# Designing a nanobody against a 2'-5' RNA ligase

A tyrosine, with its broad ring and polar tip, sits in a loop near the end of our target, just after an aspartate and a phenylalanine. That loop, other loop residues and helical stretches make up the site we will visit on a 2'-5' RNA ligase from an uncultured Gammaproteobacteria bacterium.

The target sequence, possibly one domain of the enzyme, was: MNNTPKSFYVLYPKDKKIKDTLNAIKILSDNSQRTAAHITVRGPYSKKLTKSIVDAYSKDIANTSLHFSEVANFFDCGQNTVFFKCDDNEKLRKIWKKKGYKDFKPHITLYNGTDEVFAKKLFERLQQNFKSFDFKVDRLSFLESKSSDDMDFYRPKIETRLG

The binder, a 118-residue nanobody, began as: QVQLVETGGGLVQAGGSLRLSCATSGFTFGNSLMGWYRQAPGKERELVASIISWDYNIYADSVKGRFTISRDNAKNTISLEMNSLKPDDTAVYYCNIIDLSNPRNRNWGQGTQVTVSS

Structure prediction before any mutation:
């Protein structure tokens, strides 16, 4: 099952306090989940964007403030996924193309696993503790995963700062 | 070296209160995730409360409204105030520190027993 490396283009927050808070929530949401908190903008795809496209996207999205007002899930789609839902944003719409999605659904994944009972309990706990927040975009980042094990928060993936 | 010592456990009647304390050393505030976990016999260790930031804490559903986590940076302690205790709260309570820059660095104390009788 070891195939071509998968490429992601992601956003991280500029504000260190927001970054640290989101990472802490993600760590508490799934001990096995190892990736830092992020919004996937594009991917996973095998083809990389050209440098000129990456530079244009990075410039357009930098310093955009994204708002999160909701904890949500994909239980209706048969996925045990719990996430913070990103509110609509015009600039993000222009660059967002996550593989497998027909509709604009930017989000920060907190849990995606096989334990349905755990996922439902986690969703309730996160809702009860939720506070809305703003996520000011630092820049577009390139993240490469060579296997499922490379998505490890404790063992950072190859990550290239873009922009 | 991070060291953690839990105190304040004991036997208490249902409806009663306890205050747990965790004396900590060998770390600085601001780059660590600190919290309380508990483990009842035959069960997995579960999160009870965690300090995410100075104004944001997370609680397990079963304890929200009854338990309060707090910290005292001058004394290097974190505390768990437990009110309206129930028999289901009976467990060994552990304080825990996770290094946010290296989350596999998880440091546990020896734990303190809390027993709630009906």
């Amino acid at each position: 099952m070891n195939n071509t490396p998968k490429s992601f283009y992601v956003l991280y927050p500029k504000d260190k306090k927001i970054k640290d808070t989101l990472n802490a929530i993600k760590i508490l949401s799934d001990n096995s989940q190892r990736t830092a908190a992020h919004i996937t903008v594009r991917g996973p795809y095998s083809k990389k964007l050209t440098k000129s496209i990456v530079d244009a996207y990075s410039k357009d999205i930098a310093n955009t403030s994204l708002h999160f007002s909701e904890v949500a899930n994909f239980f209706d789609c048969g996925q045990n996924t719990v996430f913070f839902k990103c509110d609509d944003n015009e600039k993000l719409r222009k660059i967002w193309k996550k593989k497998g999605y027909k509709d604009f659904k930017p989000h920060i994944t907190l849990y995606n696993g096989t334990d349905e009972v755990f996922a439902k309990k986690l969703f309730e706990r996160l809702q009860q503790n939720f506070k809305s927040f703003d996520f000011k975009v630092d820049r577009l980042s390139f993240l490469e995963s060579k296997s499922s094990d490379d998505m490890d928060f404790y063992r950072p993936k190859i990550e290239t700062r873009l922009g | 070296q991070v060291q953690l010592v839990e105190t304040g456990g004991g036997l208490v009647q249902a409806g009663g209160s306890l205050r747990l304390s965790c004396a900590t050393s060998g770390f600085t505030f601001g780059n660590s995730l600190m919290g309380w976990y508990r483990q009842a016999p035959g069960k997995e260790r579960e999160l009870v409360a965690s300090i995410i930031s100075w104004d944001y804490n997370i609680y397990a559903d079963s304890v929200k409204g009854r338990f309060t986590i707090s910290r005292d940076n001058a004394k290097n302690t974190i505390s768990l105030e437990m009110n309206s205790l129930k028999p289901d709260d009976t467990a060994v309570y552990y304080c825990n520190i996770i290094d946010l820059s290296n989350p596999r660095n998880r440091n546990w104390g020896q734990g303190t027993q809390v027993t709630v009788s009906s």

All structures and effects on binding here were computed, and none was tested in the laboratory. Each variant was built on the best design up to that point, the parent sequence, and compared with it. Numbering runs sequentially along each chain, with no antibody scheme, and the CDRs are the nanobody's three variable loops.

## Ile58Tyr/Tyr59Phe

So here's the deal with the Ile58Tyr/Tyr59Phe variant: it was predicted to bind worse. In the binder's CDR2, one substitution added an aromatic ring and the other removed a hydroxyl. Neither the starting design nor the variant could be placed reliably on the target, so contacts offered no explanation. The starting design remained the parent.

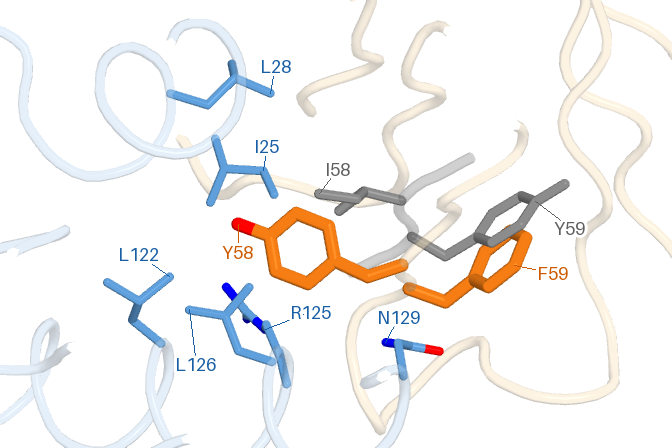
Ile58Tyr/Tyr59Phe near target Ile25, Leu28, Arg125 and Asn129, with old side chains in gray, new ones in orange and target residues in blue. The close-ups each come from a single predicted structure, whose polar contacts are dashed; the text goes by what most predictions agree on, which may be fewer bonds.

## Ile52Val

Ile52Val in the binder strengthened predicted binding. Where the parent had no dependable placement, this variant settled onto the target, with Val52 of CDR2 resting against the helical Thr21. Valine keeps isoleucine's branched, nonpolar character with one carbon fewer, so it may have fitted more easily beside the helix. This became the parent sequence.

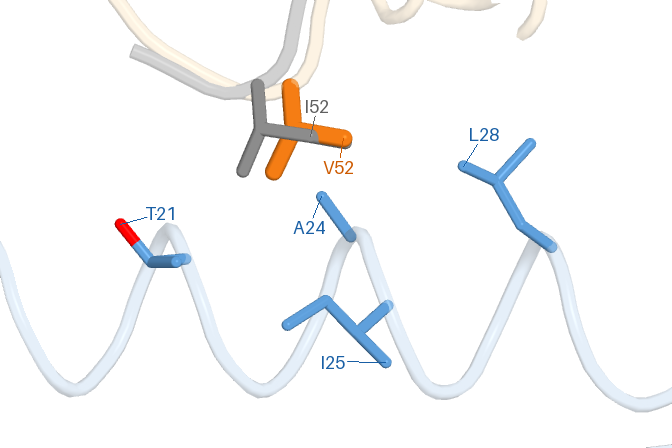
Ile52Val beside target Thr21, Ala24, Ile25 and Leu28.

## Gly30Glu

The Gly30Glu variant was set against the parent, and its predicted binding was about the same. Neither glycine nor glutamate at this CDR1 position made a lasting contact with the target. Elsewhere, binder Ile98 lost its packing against target Ile27, with little apparent cost. The substitution was not kept.

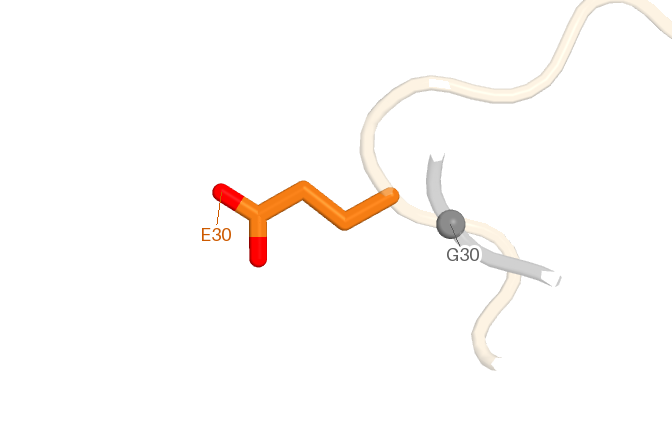
Gly30Glu, with no target residue close enough to be drawn.

## Arg106Glu

Here's how the Arg106Glu variant went: it was predicted to bind far worse. Arg106, in CDR3, had hydrogen-bonded to Asn31 in a target loop, and with glutamate the model no longer placed the binder reliably. A shorter, negative side chain probably could not replace arginine's long reach and hydrogen-bond donors. Arg106 stayed.

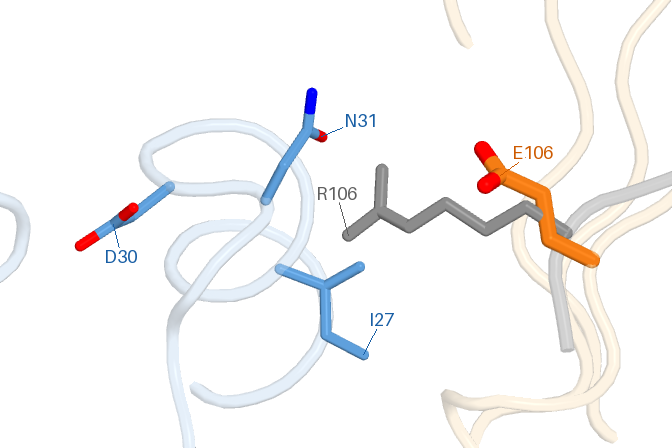
Arg106Glu, laid onto the earlier design's pose, near target Ile27, Asp30 and Asn31.

## Ser50Thr/Ser53Leu

Ser50Thr/Ser53Leu in the binder greatly weakened predicted binding. In the parent's CDR2, Ser50 lay against target Leu28 and Ser53 grazed Thr21, whereas the variant had no settled position. Both substitutions added bulk facing the helix, which suggests crowding, although either could have been responsible. Both serines were retained.

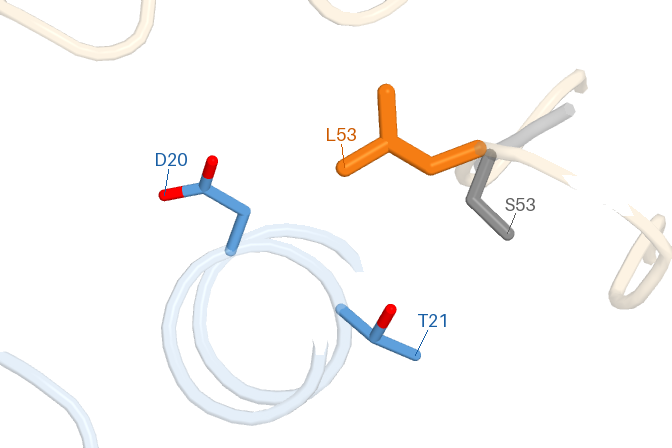
Ser53Leu beside target Asp20 and Thr21.

## Arg104His

Compared with the parent, the Arg104His variant proved far inferior in predicted binding. Arg104, in CDR3, had formed a salt bridge with target Asp152, and the variant's placement became uncertain. Histidine is shorter and mostly neutral at physiological pH, so it was probably a poor partner for that carboxylate. The parent stood.

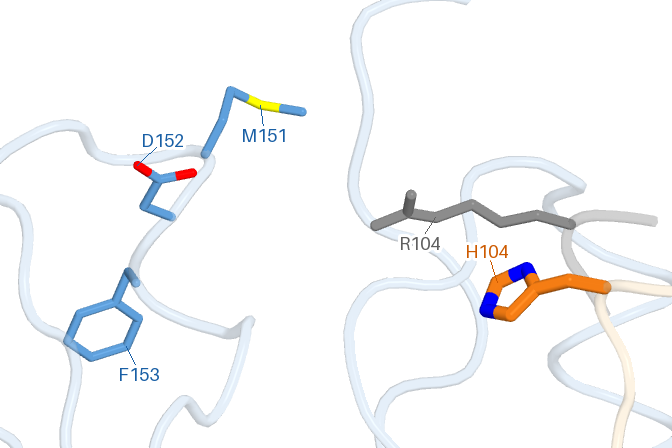
Arg104His near target Met151, Asp152 and Phe153.

## Ser53Asp

The story with the Ser53Asp variant was that it was expected to bind far worse. Serine's light touch on target Thr21 gave way to a complex the model could not resolve. This time position 53 changed alone, showing that a faint contact can mark a sensitive spot. Aspartate's extra size, its charge or both may have been unwelcome so near the helix. It was discarded.

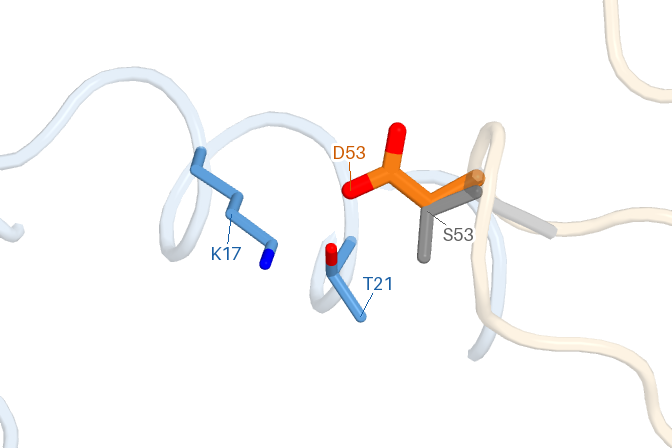
Ser53Asp, laid onto the earlier design's pose, near target Lys17 and Thr21.

## Ser53His/Arg106Lys

Ser53His/Arg106Lys in the binder sharply reduced predicted binding. The parent's brush with target Thr21 and hydrogen bond to target Asn31 were replaced by no dependable arrangement at all. Lysine preserved the positive charge, but histidine enlarged position 53 at the same time, so we cannot tell whether lysine alone would have served. Neither was kept.

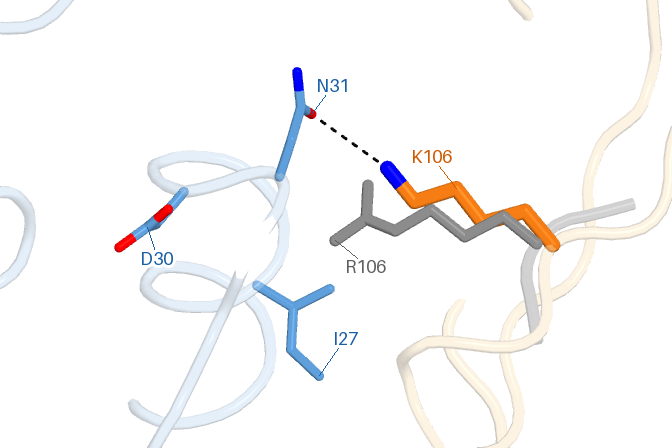
Arg106Lys near target Ile27, Asp30 and Asn31.

## Tyr59Ala/Pro103Asp

The Tyr59Ala/Pro103Asp variant was weighed against the parent, and its predicted binding was much poorer. Binder Tyr59 had made a backbone hydrogen bond to target Asn129, while Pro103 of CDR3 nestled against Ile27 and Tyr154, the tyrosine we began with. The variant found no reliable placement. Aspartate may have suited that nonpolar patch badly, or losing the ring at 59 may have unsettled CDR2. The parent was unchanged.

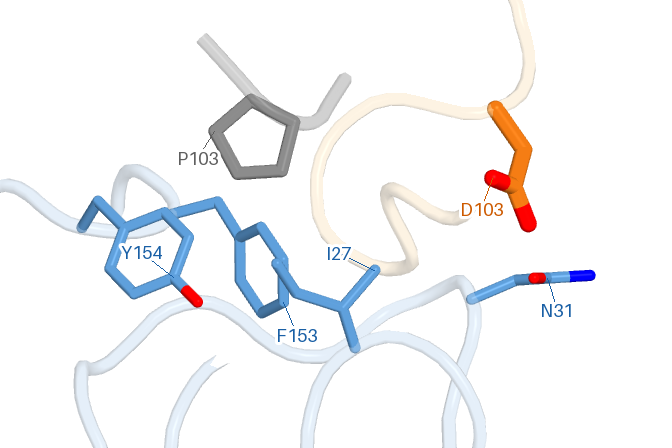
Pro103Asp, laid onto the earlier design's pose, near target Ile27, Asn31, Phe153 and Tyr154.

## Asn31Arg/Leu33Ile

Here's the deal with the Asn31Arg/Leu33Ile variant: it was predicted to bind better. In CDR1, the binder's Asn31 had made no persistent contact, but arginine formed a salt bridge with target Asp20, despite lying near the similarly charged Lys16. Ile33 covered target Ala24, Ile27 and Leu28 just as leucine had, while binder Ser50 lost its packing with Leu28. The salt bridge is a plausible source of the gain, though it was never isolated. Both substitutions entered the parent sequence.

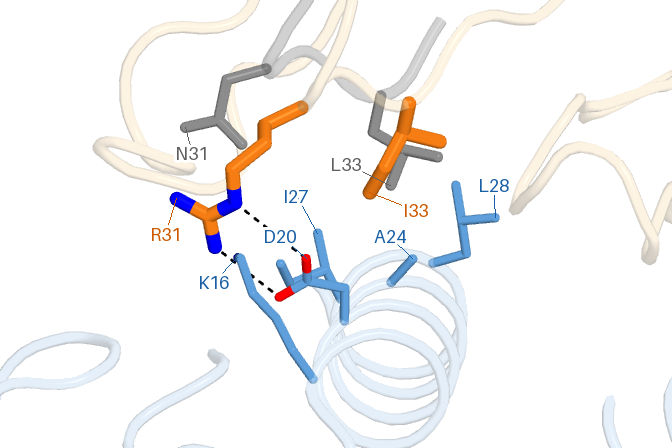
Asn31Arg/Leu33Ile beside target Lys16, Asp20, Ala24, Ile27 and Leu28.

## Val52Ala/Ser53Gly

Val52Ala/Ser53Gly in the binder left predicted binding roughly as it was. Val52 had sat against target Thr21 and Ala24, whereas alanine only skimmed those residues and Ile25. Glycine kept serine's faint contact with Thr21 and also brushed Ala24. This part of CDR2 seemed to tolerate shrinking, consistent with a close approach to the helix. The parent kept Val52 and Ser53.

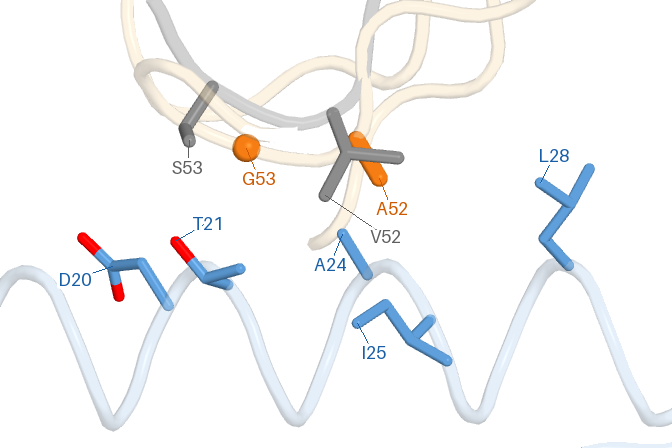
Val52Ala/Ser53Gly beside target Thr21, Ala24 and Ile25.

## Arg31His/Pro103Val

Set beside the parent, the Arg31His/Pro103Val variant was far inferior in modelled binding. Binder Arg31 had paired with target Asp20, and Pro103 had lain against Ile27, Phe153 and Tyr154. With both replaced, the complex became uncertain. Valine is nonpolar but lacks proline's backbone constraint, and histidine lacks arginine's dependable charge, so either could have mattered. The variant was dropped.

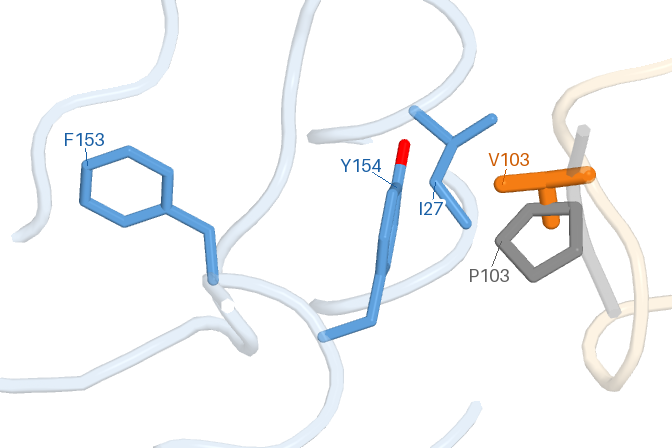
Pro103Val near target Ile27, Phe153 and Tyr154.

## Ser50Thr/Asp55Gly

As for the Ser50Thr/Asp55Gly variant, it was predicted to bind far worse. In CDR2, Ser50 had just reached target Leu28, and Asp55 had made a salt bridge with Lys17 and a backbone hydrogen bond to Lys131. The variant could not be positioned with confidence. Glycine removed the charge and may have loosened the loop, but Thr50 had appeared in another poor variant and remained a suspect too. Neither was adopted.

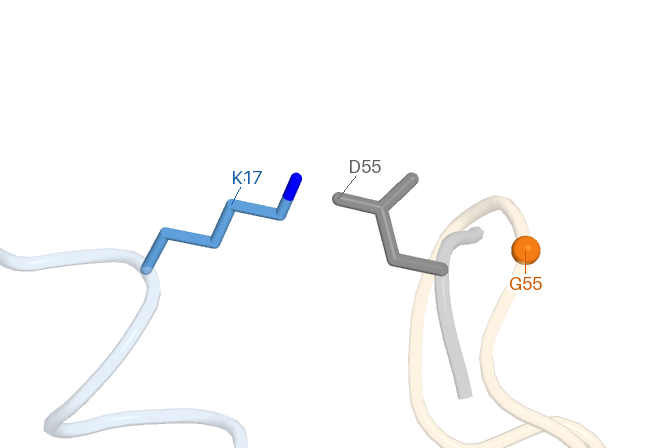
Asp55Gly near target Lys17.

## Trp54Glu/Asp99Pro

Trp54Glu/Asp99Pro in the binder improved predicted binding. Trp54 of CDR2 had leaned on target Lys17, yet glutamate made no consistent contact, and neither residue at position 99 of CDR3 engaged the target steadily. The contacts therefore did not explain the gain. Proline might have stiffened CDR3, or glutamate might have felt Lys17's charge from a distance, but both ideas are speculation. The pair was carried forward.

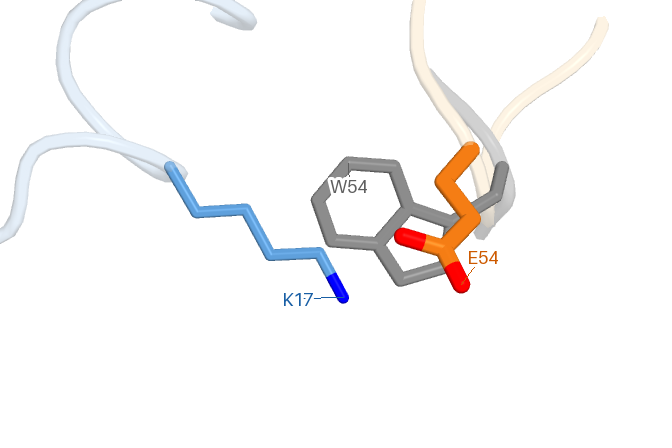
Trp54Glu near target Lys17.

## Arg31Leu/Arg106Trp

The Arg31Leu/Arg106Trp variant was held up to the parent, and its predicted binding was far weaker. Binder Arg31 had bridged to target Asp20, while Arg106 had hydrogen-bonded to target Asn31 and the backbone of Ile27. No convincing placement survived. Trading two charged, polar side chains for hydrophobic ones probably left those partners unsatisfied, though the two costs could not be separated. Both arginines stayed.

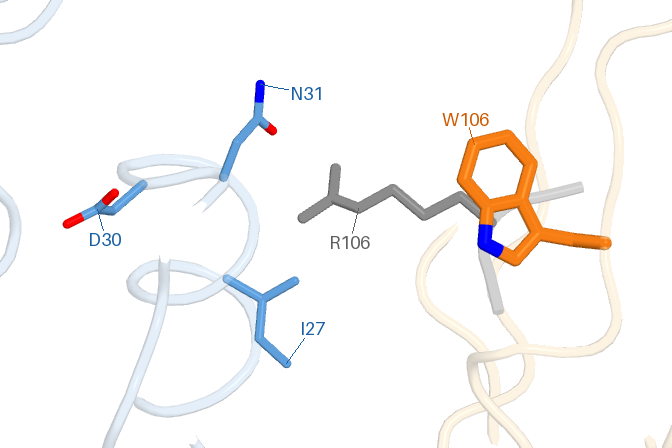
Arg106Trp, laid onto the earlier design's pose, near target Ile27, Asp30 and Asn31.

## Ile58Thr/Ser101Gln

And here's the deal with the Ile58Thr/Ser101Gln variant: it was expected to bind much worse. Threonine in CDR2 still lay against target Asn129, as isoleucine had, while glutamine in CDR3 lost serine's glancing contact with Tyr154. These small differences hardly explained so large a drop, though threonine's smaller nonpolar surface may have contributed. The variant was set aside.

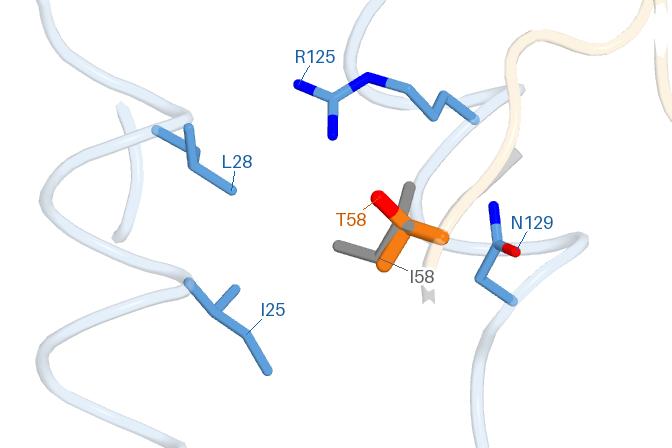
Ile58Thr near target Ile25, Leu28, Arg125 and Asn129.

## The resulting design

The best design overall carried Asn31Arg/Leu33Ile/Ile52Val/Trp54Glu/Asp99Pro. It was predicted to bind far better than the starting nanobody, with moderate confidence in the modelled interface.

Its sequence was: QVQLVETGGGLVQAGGSLRLSCATSGFTFGRSIMGWYRQAPGKERELVASIVSEDYNIYADSVKGRFTISRDNAKNTISLEMNSLKPDDTAVYYCNIIPLSNPRNRNWGQGTQVTVSS

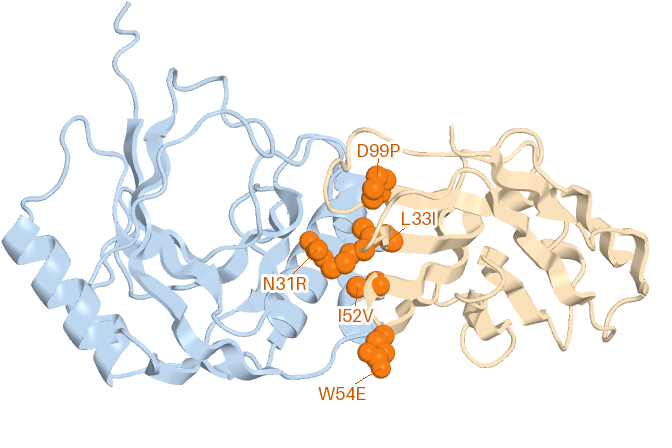
The whole final complex, with the target in pale blue, the binder in pale orange and side chains that differ from the start as orange spheres.

## What this target wants from a binder

The predictions favored nonpolar side chains over the target's helical face. Binder Ile33 covered Ala24, Ile27 and Leu28, Leu100 met Asp20 and Ala24, Ile98 met Ile27, and Pro103 lay against Ile27 and Tyr154. Beside target Thr21, they favored small residues: valine over isoleucine at binder position 52, and serine at 53, which hydrogen-bonded to that threonine in the final model.

Around this core, they favored complementary charges and hydrogen-bond donors. Binder Arg104 paired with target Asp152, and Arg106 reached target Asn31 and the Ile27 backbone, with a single substitution supporting the importance of each. Binder Arg31 paired with target Asp20, and binder Asp55 with target Lys17, although these were only ever changed alongside other residues.

Binder Tyr56, Ile58 and Tyr59 gathered around target Asn129, with framework Leu47 against target Arg125 and framework Asp61 and Lys64 at target Gln128. Of these, only 58 and 59 were varied, and no replacement was favored. Glu54 and Pro99 were favored as a pair, without steady contacts of their own.

The clearest things to avoid, according to the predictions, were aspartate at binder position 53, histidine at 104 and glutamate at 106. Paired substitutions also argued, less directly, against adding bulk at 50 or 53 and against giving up Arg31, Asp55 or Pro103.